# Mutating a nanobody against formamidopyrimidine-DNA glycosylase

The target came from a gammaproteobacterial formamidopyrimidine-DNA glycosylase, an enzyme that removes oxidized purines from DNA.

Target sequence: MPELPEVETSRRGIEPHLVGATILHAVVRNGRLRWPVSEEIYRLSDQPVLSVQRRAKYLLLELPEGWIIIHLGMSGSLRILPEELPPEKHDHVDLVMSNGKVLRYTDPRRFGAWLWTKELEGHMC

Starting nanobody: QLQLVESGGGLVQAGGSMRLSCAASRNIRNYLVGWHRQAPGKQRELVAKIFLGVTNYADSVKGRFTISRDNTKNTVYLQMNSLKVEDTAVYYCAAGEGLDLFEYWGQGTQVTVSS

Here is the predicted structure of the unmutated complex.
């Protein structure tokens, strides 16, 4: 299971590629994760990424309309890849970015989560 | 060492309403919190969970039960409406940092729904 240091490494690795770029849309290939992928994720359109934060083992993508909350579960990982790289069997969610890259979520066991909230509980808004 | 204390259980007639409370000994804003229940002779089952404002419910209670959180009081609630005899169980509050991994448990509160 990804531990706090590994989650922070993921945050630092993806942040430079996401902040300042825009999520054009998401591709959800399998929404049946530990928690069902939130419906708002399926409908993402043209959302700039304002920040990439972490709380405990959760990665938090700040958008103008709300927050994407990602948990990697036991076997989940995130990669920044060229958009044209075809997905493989366990690549369940992509965020297609304006910079020609995708944020790709891979999870063979599907124990992670992709959630949405308009307002993050316990943050200053 | 998070401590959880449930309250609000008791006897209620079918069709009635009841609200359970789960008081936490410290701030739980970053925890997954859930309500589970166990009827006699049955396995404990997850009823509802909440994390950072995102909620999820078992199919058997969807539309009838509502989980909510008040972080200023370190308290999570389960509002139960349209209660059925099959909702009779001991209800437990649980919390943890993992998805469906609940490390801390309350002692439970009995809910009895009479026909």
């Amino acid at each position: 299971m990804p531990e706090l240091p590994e989650v922070e490494t993921s945050r630092r690795g993806i942040e430079p590629h996401l902040v300042g770029a825009t999520i054009l849309h998401a591709v959800v290939r399998n929404g049946r994760l530990r928690w069902p992928v939130s419906e708002e994720i399926y409908r993402l359109s043209d959302q700039p990424v304002l920040s990439v934060q972490r709380r405990a083992k959760y990665l938090l993508l700040e958008l103008p309309e709300g927050w994407i909350i990602i948990h990697l579960g036991m076997s989940g990982s995130l990669r920044i890849l060229p958009e044209e790289l075809p997905p493989e069997k366990h690549d369940h969610v992509d965020l297609v970015m304006s910079n020609g890259k995708v944020l790709r979520y891979t999870d063979p066991r599907r124990f992670g989560a992709w959630l949405w909230t308009k307002e993050l509980e316990g943050h200053m808004c | 060492q998070l401590q959880l204390v449930e309250s609000g259980g008791g006897l209620v007639q079918a069709g009635g309403s009841m609200r359970l409370s789960c008081a936490a000994s410290r701030n739980i804003r970053n925890y997954l919190v859930g309500w589970h229940r166990q009827a006699p002779g049955k396995q404990r089952e997850l009823v509802a969970k909440i994390f950072l404002g995102v909620t999820n419910y078992a199919d058997s209670v969807k539309g009838r039960f509502t989980i909510s959180r008040d972080n200023t009081k370190n308290t999570v609630y389960l509002q139960m409406n349209s209660l059925k005899v099959e909702d009779t169980a001991v209800y437990y509050c649980a919390a943890g940092e993992g998805l469906d991994l609940f490390e801390y448990w309350g002692q439970g509160t009995q809910v009895t729904v009479s026909s």

All structures and outcomes here were predicted by computer rather than measured, so real binding may differ. Numbering runs sequentially along each chain.

The starting design leaned mainly on CDR2 and CDR3. Its L32, K49, V54 and N56 gathered around target W35, while its F51 lay against target Y58. In CDR3, L99 also reached target W35, and D100 formed a salt bridge with target R34. Each mutant was compared with its parent, the best design up to that point.

1. G98D placed an acid in CDR3, where glycine had only grazed target Y58. The mutant ranked level with the parent and was not kept. D98 made a salt bridge with target K57 and a hydrogen bond to target H71, but contacts lost by binder R29 and L99 may have offset these gains.

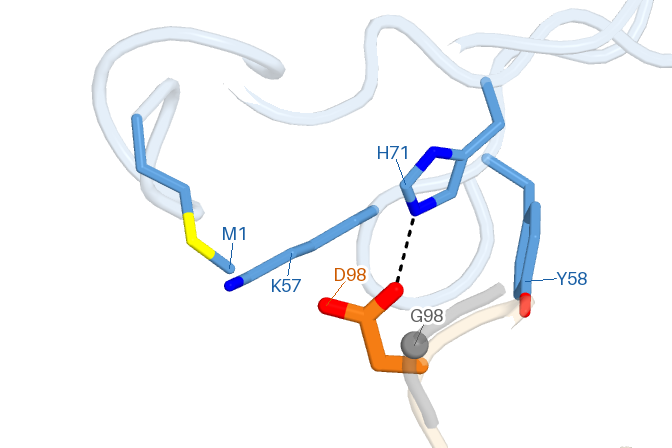
G98D beside target K57, Y58 and H71, with the old side chain gray, the new one orange and target residues blue. Each close-up shows one of several predicted models, with close polar atoms joined by dashes; the text follows the consensus of the predictions, so the two can differ.

2. K49I+L52N replaced a CDR2 lysine resting on target W35 and a leucine lying against target I69 and L120. The calculation disfavored the pair and gave no reliable placement. Polar asparagine may have suited that hydrophobic patch poorly, though either mutation could have been responsible.

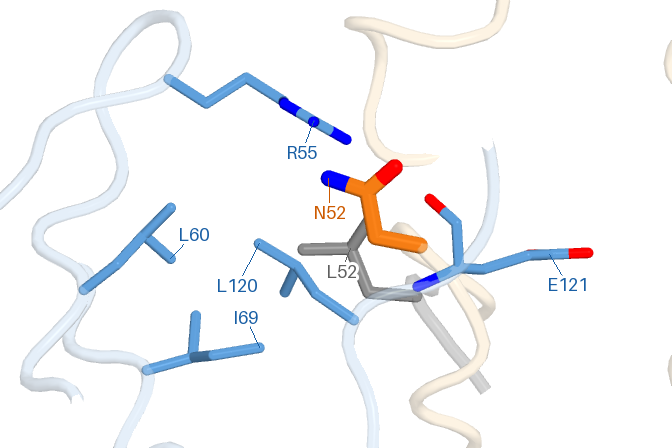
L52N near target I69 and L120.

3. N56E+D100Q put an acid at a position touching target W35 and neutralized the one paired with target R34. This mutant ranked lower. Its docking was uncertain, so the loss of the salt bridge and the new charge beside an aromatic ring both remained possible causes.

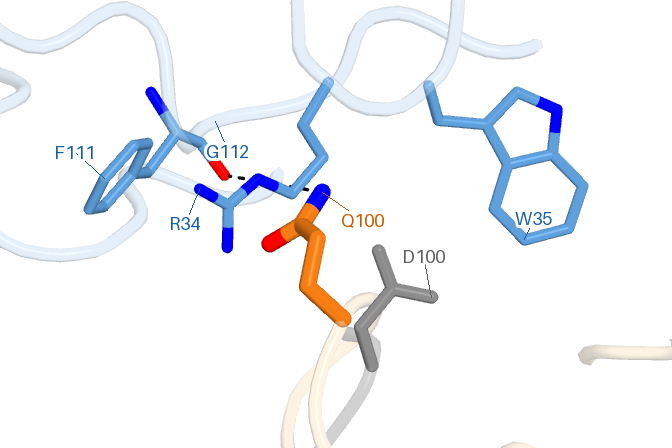
D100Q with target R34 and W35.

4. R29S+G98S exchanged a CDR1 arginine, hydrogen-bonded to the backbone of target G122, and the glycine near target Y58 for serines. It ranked below the parent, with no dependable pose. Serine probably lacked arginine's reach, but the two effects could not be separated.

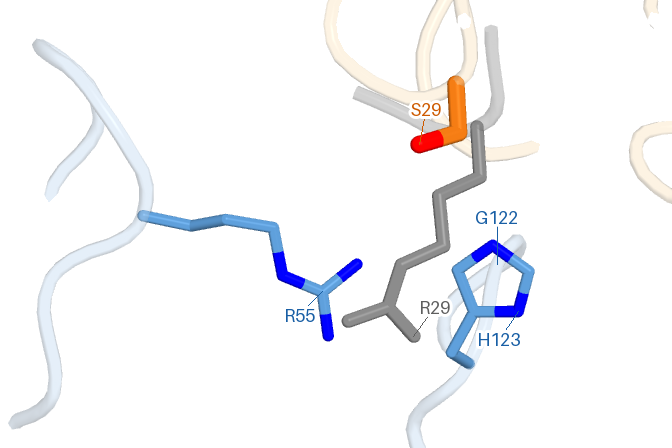
R29S near target G122 and H123.

5. L99G removed a CDR3 side chain that touched target R34, W35, Y58, H71, G112 and A113. The ranking hardly moved, and the parent stayed. Glycine only skimmed the surface, while binder E97 gained a salt bridge to target K57 and a backbone hydrogen bond to target H71, perhaps compensating for the lost packing.

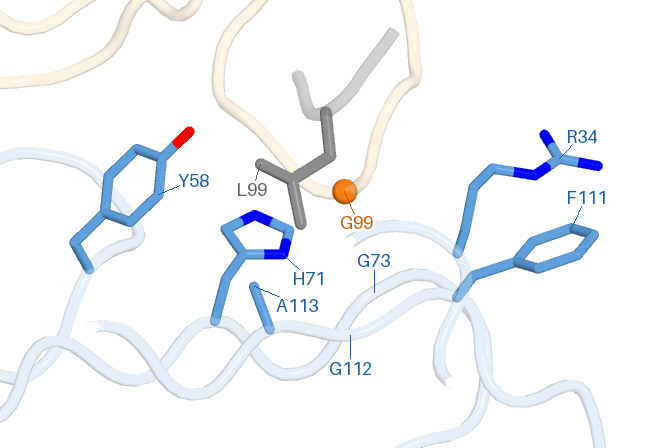
L99G among target R34, Y58, H71 and F111.

6. L52Y enlarged the CDR2 residue lying against target I69 and L120. The calculation favored it, and it became the parent. Y52 kept both contacts and added packing and a backbone hydrogen bond with target T117. The ring probably filled this patch more fully, outweighing the lost salt bridge between binder R69 and target E121.

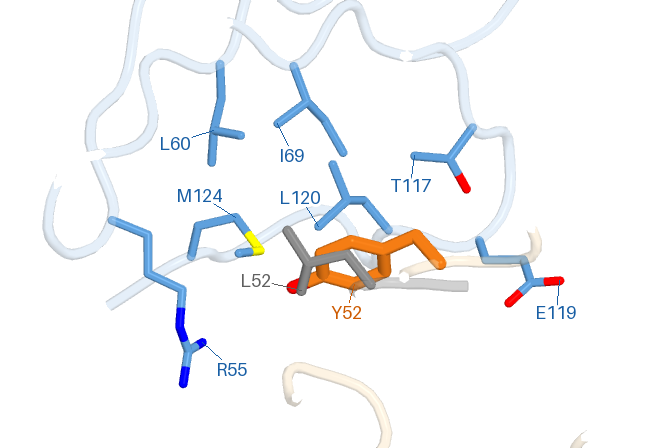
L52Y beside target I69, T117 and L120.

7. V54W introduced tryptophan where valine sat against target W35 and L115. The mutant ranked far lower and could not be placed with confidence. The likeliest reading was that the space suited a compact side chain and could not take an indole ring.

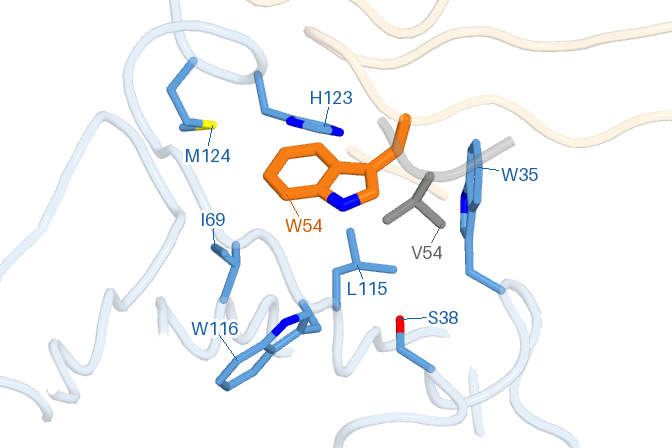
V54W with target W35, S38 and L115.

8. N30F+T55N changed a CDR1 asparagine touching target R55 and a CDR2 threonine that brushed target W35. It was strongly disfavored by the calculation. No trustworthy pose emerged, and the modest original contacts did not explain so large a drop.

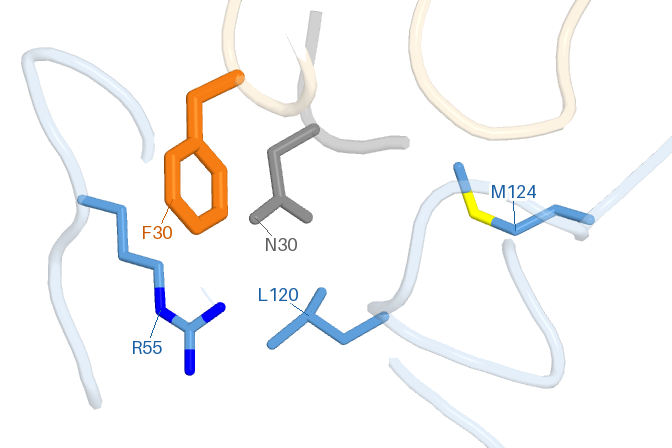
N30F near target R55, L120 and M124.

9. G98D again replaced the glycine grazing target Y58, now in the parent carrying Y52. Here it ranked higher and was carried forward. D98 engaged target K57 and H71 as before, while binder N30 and Y52 gained hydrogen bonds to target R55. The acid's value apparently depended on how the rest of the nanobody sat.

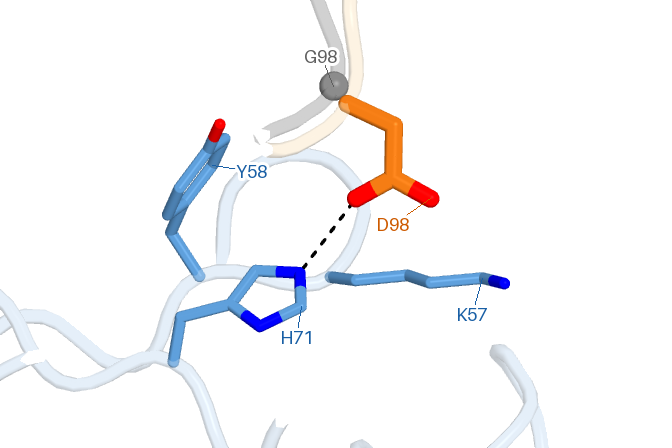
G98D with target K57, Y58 and H71.

10. R29H+V54W altered the arginine now touching target E121 and the valine against target W35 and L115. The pair ranked far lower, without a credible pose. Because V54W alone had done the same in an earlier parent, tryptophan was the likelier cause.

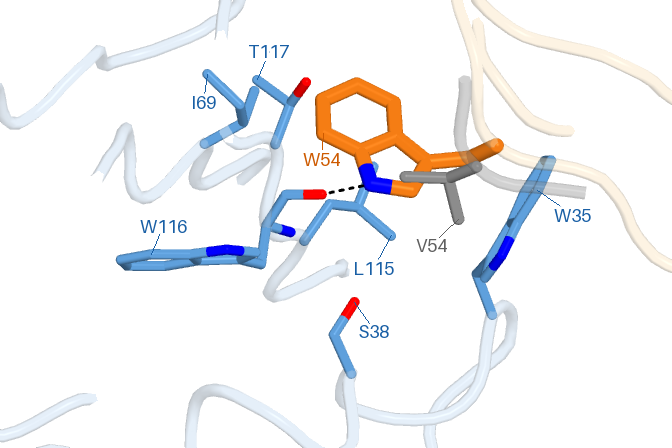
V54W near target W35, L115 and W116.

11. Y31P+G53D changed positions in CDR1 and CDR2 that had no consistent target contact. Favored by the calculation, this mutant became the parent. The nanobody shifted: its P31 met target R55, and its D53 hydrogen-bonded to target T117 and the backbone of target K118. Binder Y52 also gained a hydrogen bond to target Y58. These polar links may have helped, as may proline's stiffening of CDR1, but neither mutation was tested alone.

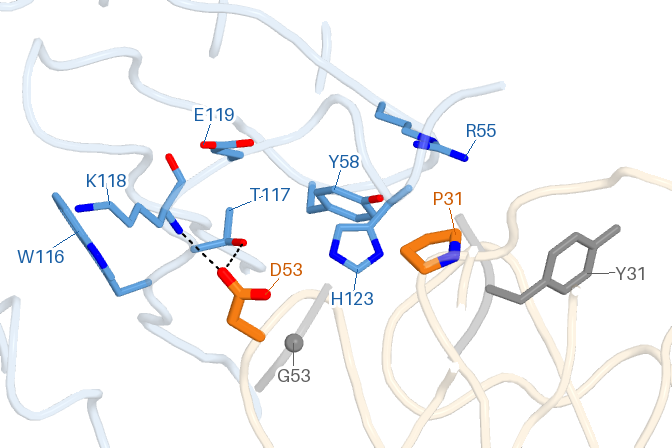
Y31P+G53D with target R55, Y58, T117 and K118.

12. N30Y+L101E replaced residues in CDR1 and CDR3 that, in this parent, did not steadily touch the target. The combination ranked higher and was kept. E101 formed a salt bridge with target K57, whereas Y30 only brushed target H123, to which binder R69 gained a hydrogen bond. Charge pairing was a plausible contributor, although each mutation's share remained unknown.

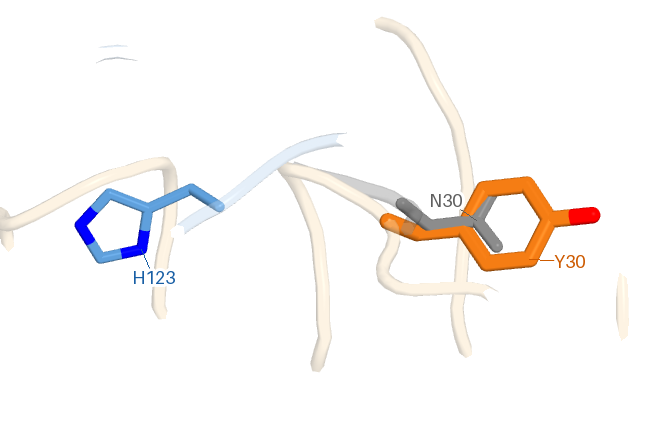
N30Y beside target H123.

13. Y52R replaced the tyrosine that hydrogen-bonded to target Y58 and nestled among target I69, T117, L120, H123 and M124. The calculation strongly disfavored it and found no settled pose. A flexible, charged side chain was probably a poor substitute for a ring in this largely hydrophobic site.

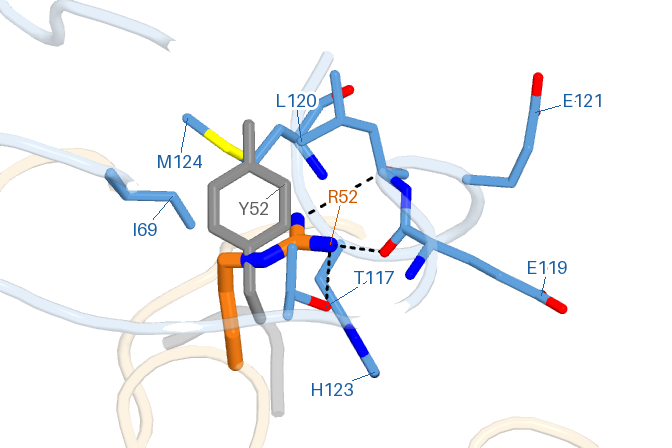
Y52R among target I69, T117, L120 and M124.

14. F51I+V54Y shrank a phenylalanine touching target W35, Y58, I69 and L115 and enlarged the valine against target W35 and L115. It ranked far below the parent. Y54 made hydrogen bonds to target S38, E40 and the W116 backbone, but I51 reached only target W35 and L115, and binder Y52 lost its packing against target T117 and L120. The new bonds apparently could not repay the disturbed packing.

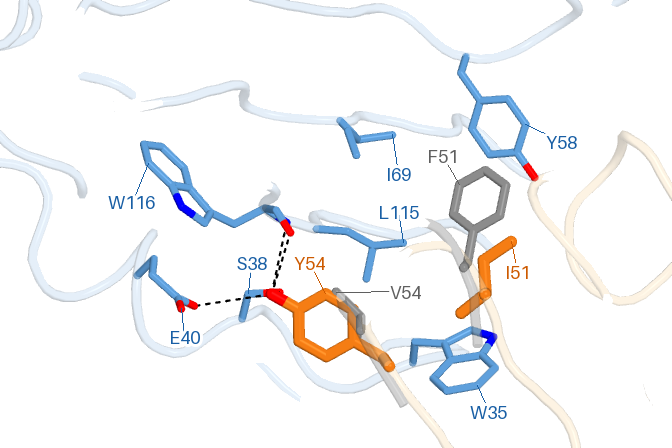
F51I+V54Y with target W35, S38, E40, Y58 and L115.

15. Y52V+D98L removed the ring lodged between target Y58 and L120, along with the acid hydrogen-bonded to target H71 and the K57 backbone. This mutant was heavily disfavored by the calculation. V52 no longer reached target Y58 or L120, L98 merely grazed target Y58, and binder E101 lost its salt bridge. Losses in both loops probably contributed.

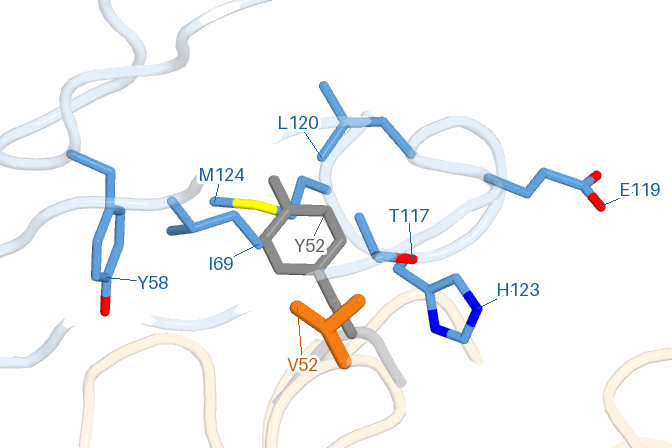
Y52V near target Y58, I69, T117 and L120.

16. R29S+L99D shortened the arginine resting on target H123 and put an acid in place of the leucine against target R34, W35 and H71. It ranked much lower. D99 paired with target R34 and hydrogen-bonded to target W35 and Y58, but the nanobody moved and its Y52 lost contact with target Y58. Burying a charge may have cost more than removing the leucine did earlier, though R29S had also appeared in another disfavored pair.

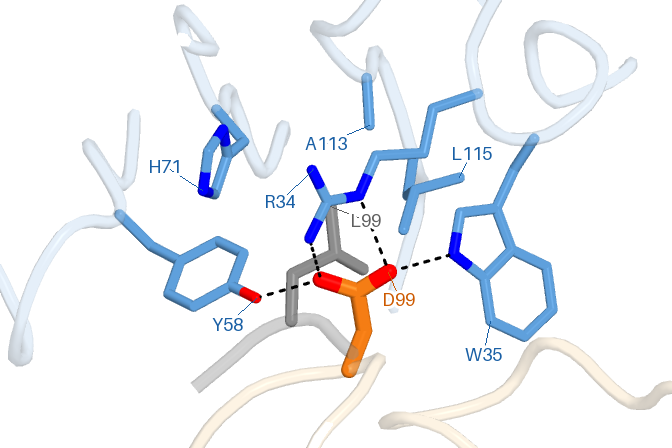
L99D among target R34, W35, Y58 and H71.

The best design overall was mutant 12, carrying N30Y+Y31P+L52Y+G53D+G98D+L101E. It ranked far higher than the start, and its interface was predicted with confidence.

Final nanobody: QLQLVESGGGLVQAGGSMRLSCAASRNIRYPLVGWHRQAPGKQRELVAKIFYDVTNYADSVKGRFTISRDNTKNTVYLQMNSLKVEDTAVYYCAAGEDLDEFEYWGQGTQVTVSS

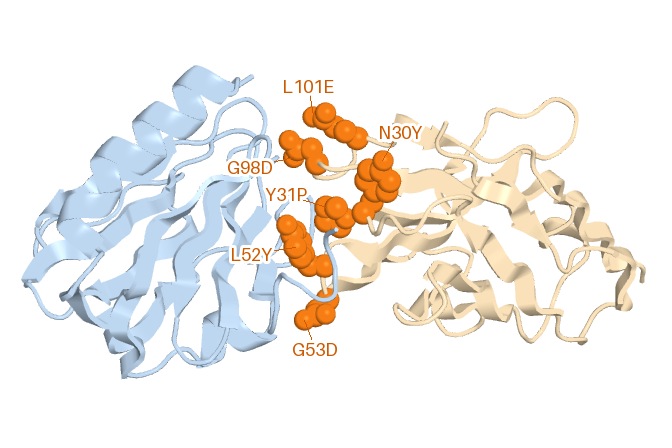
The final complex, with the target pale blue, the binder pale orange and side chains that differ from the start as orange spheres.

For this target, the predictions favored a hydrophobic CDR2 core flanked by acids. That core had binder F51 and a compact V54 against target W35 and L115, and a tyrosine at binder position 52 spanning target Y58, I69 and L120. Around it, binder D53 hydrogen-bonded to target T117, binder D98 engaged target K57 and H71, and binder D100 and E101 paired with target R34 and K57, respectively. Among these acids, only D98 was tested alone, and it helped only once Y52 was present.

The predictions argued most clearly against tryptophan at binder position 54 and arginine at 52. Paired mutants also suggested caution about shrinking binder F51 or Y52, replacing R29, or putting an acid at 99, although glycine was tolerated there. Extra hydrogen bonds were not favored when they came at the expense of the packing around binder Y52.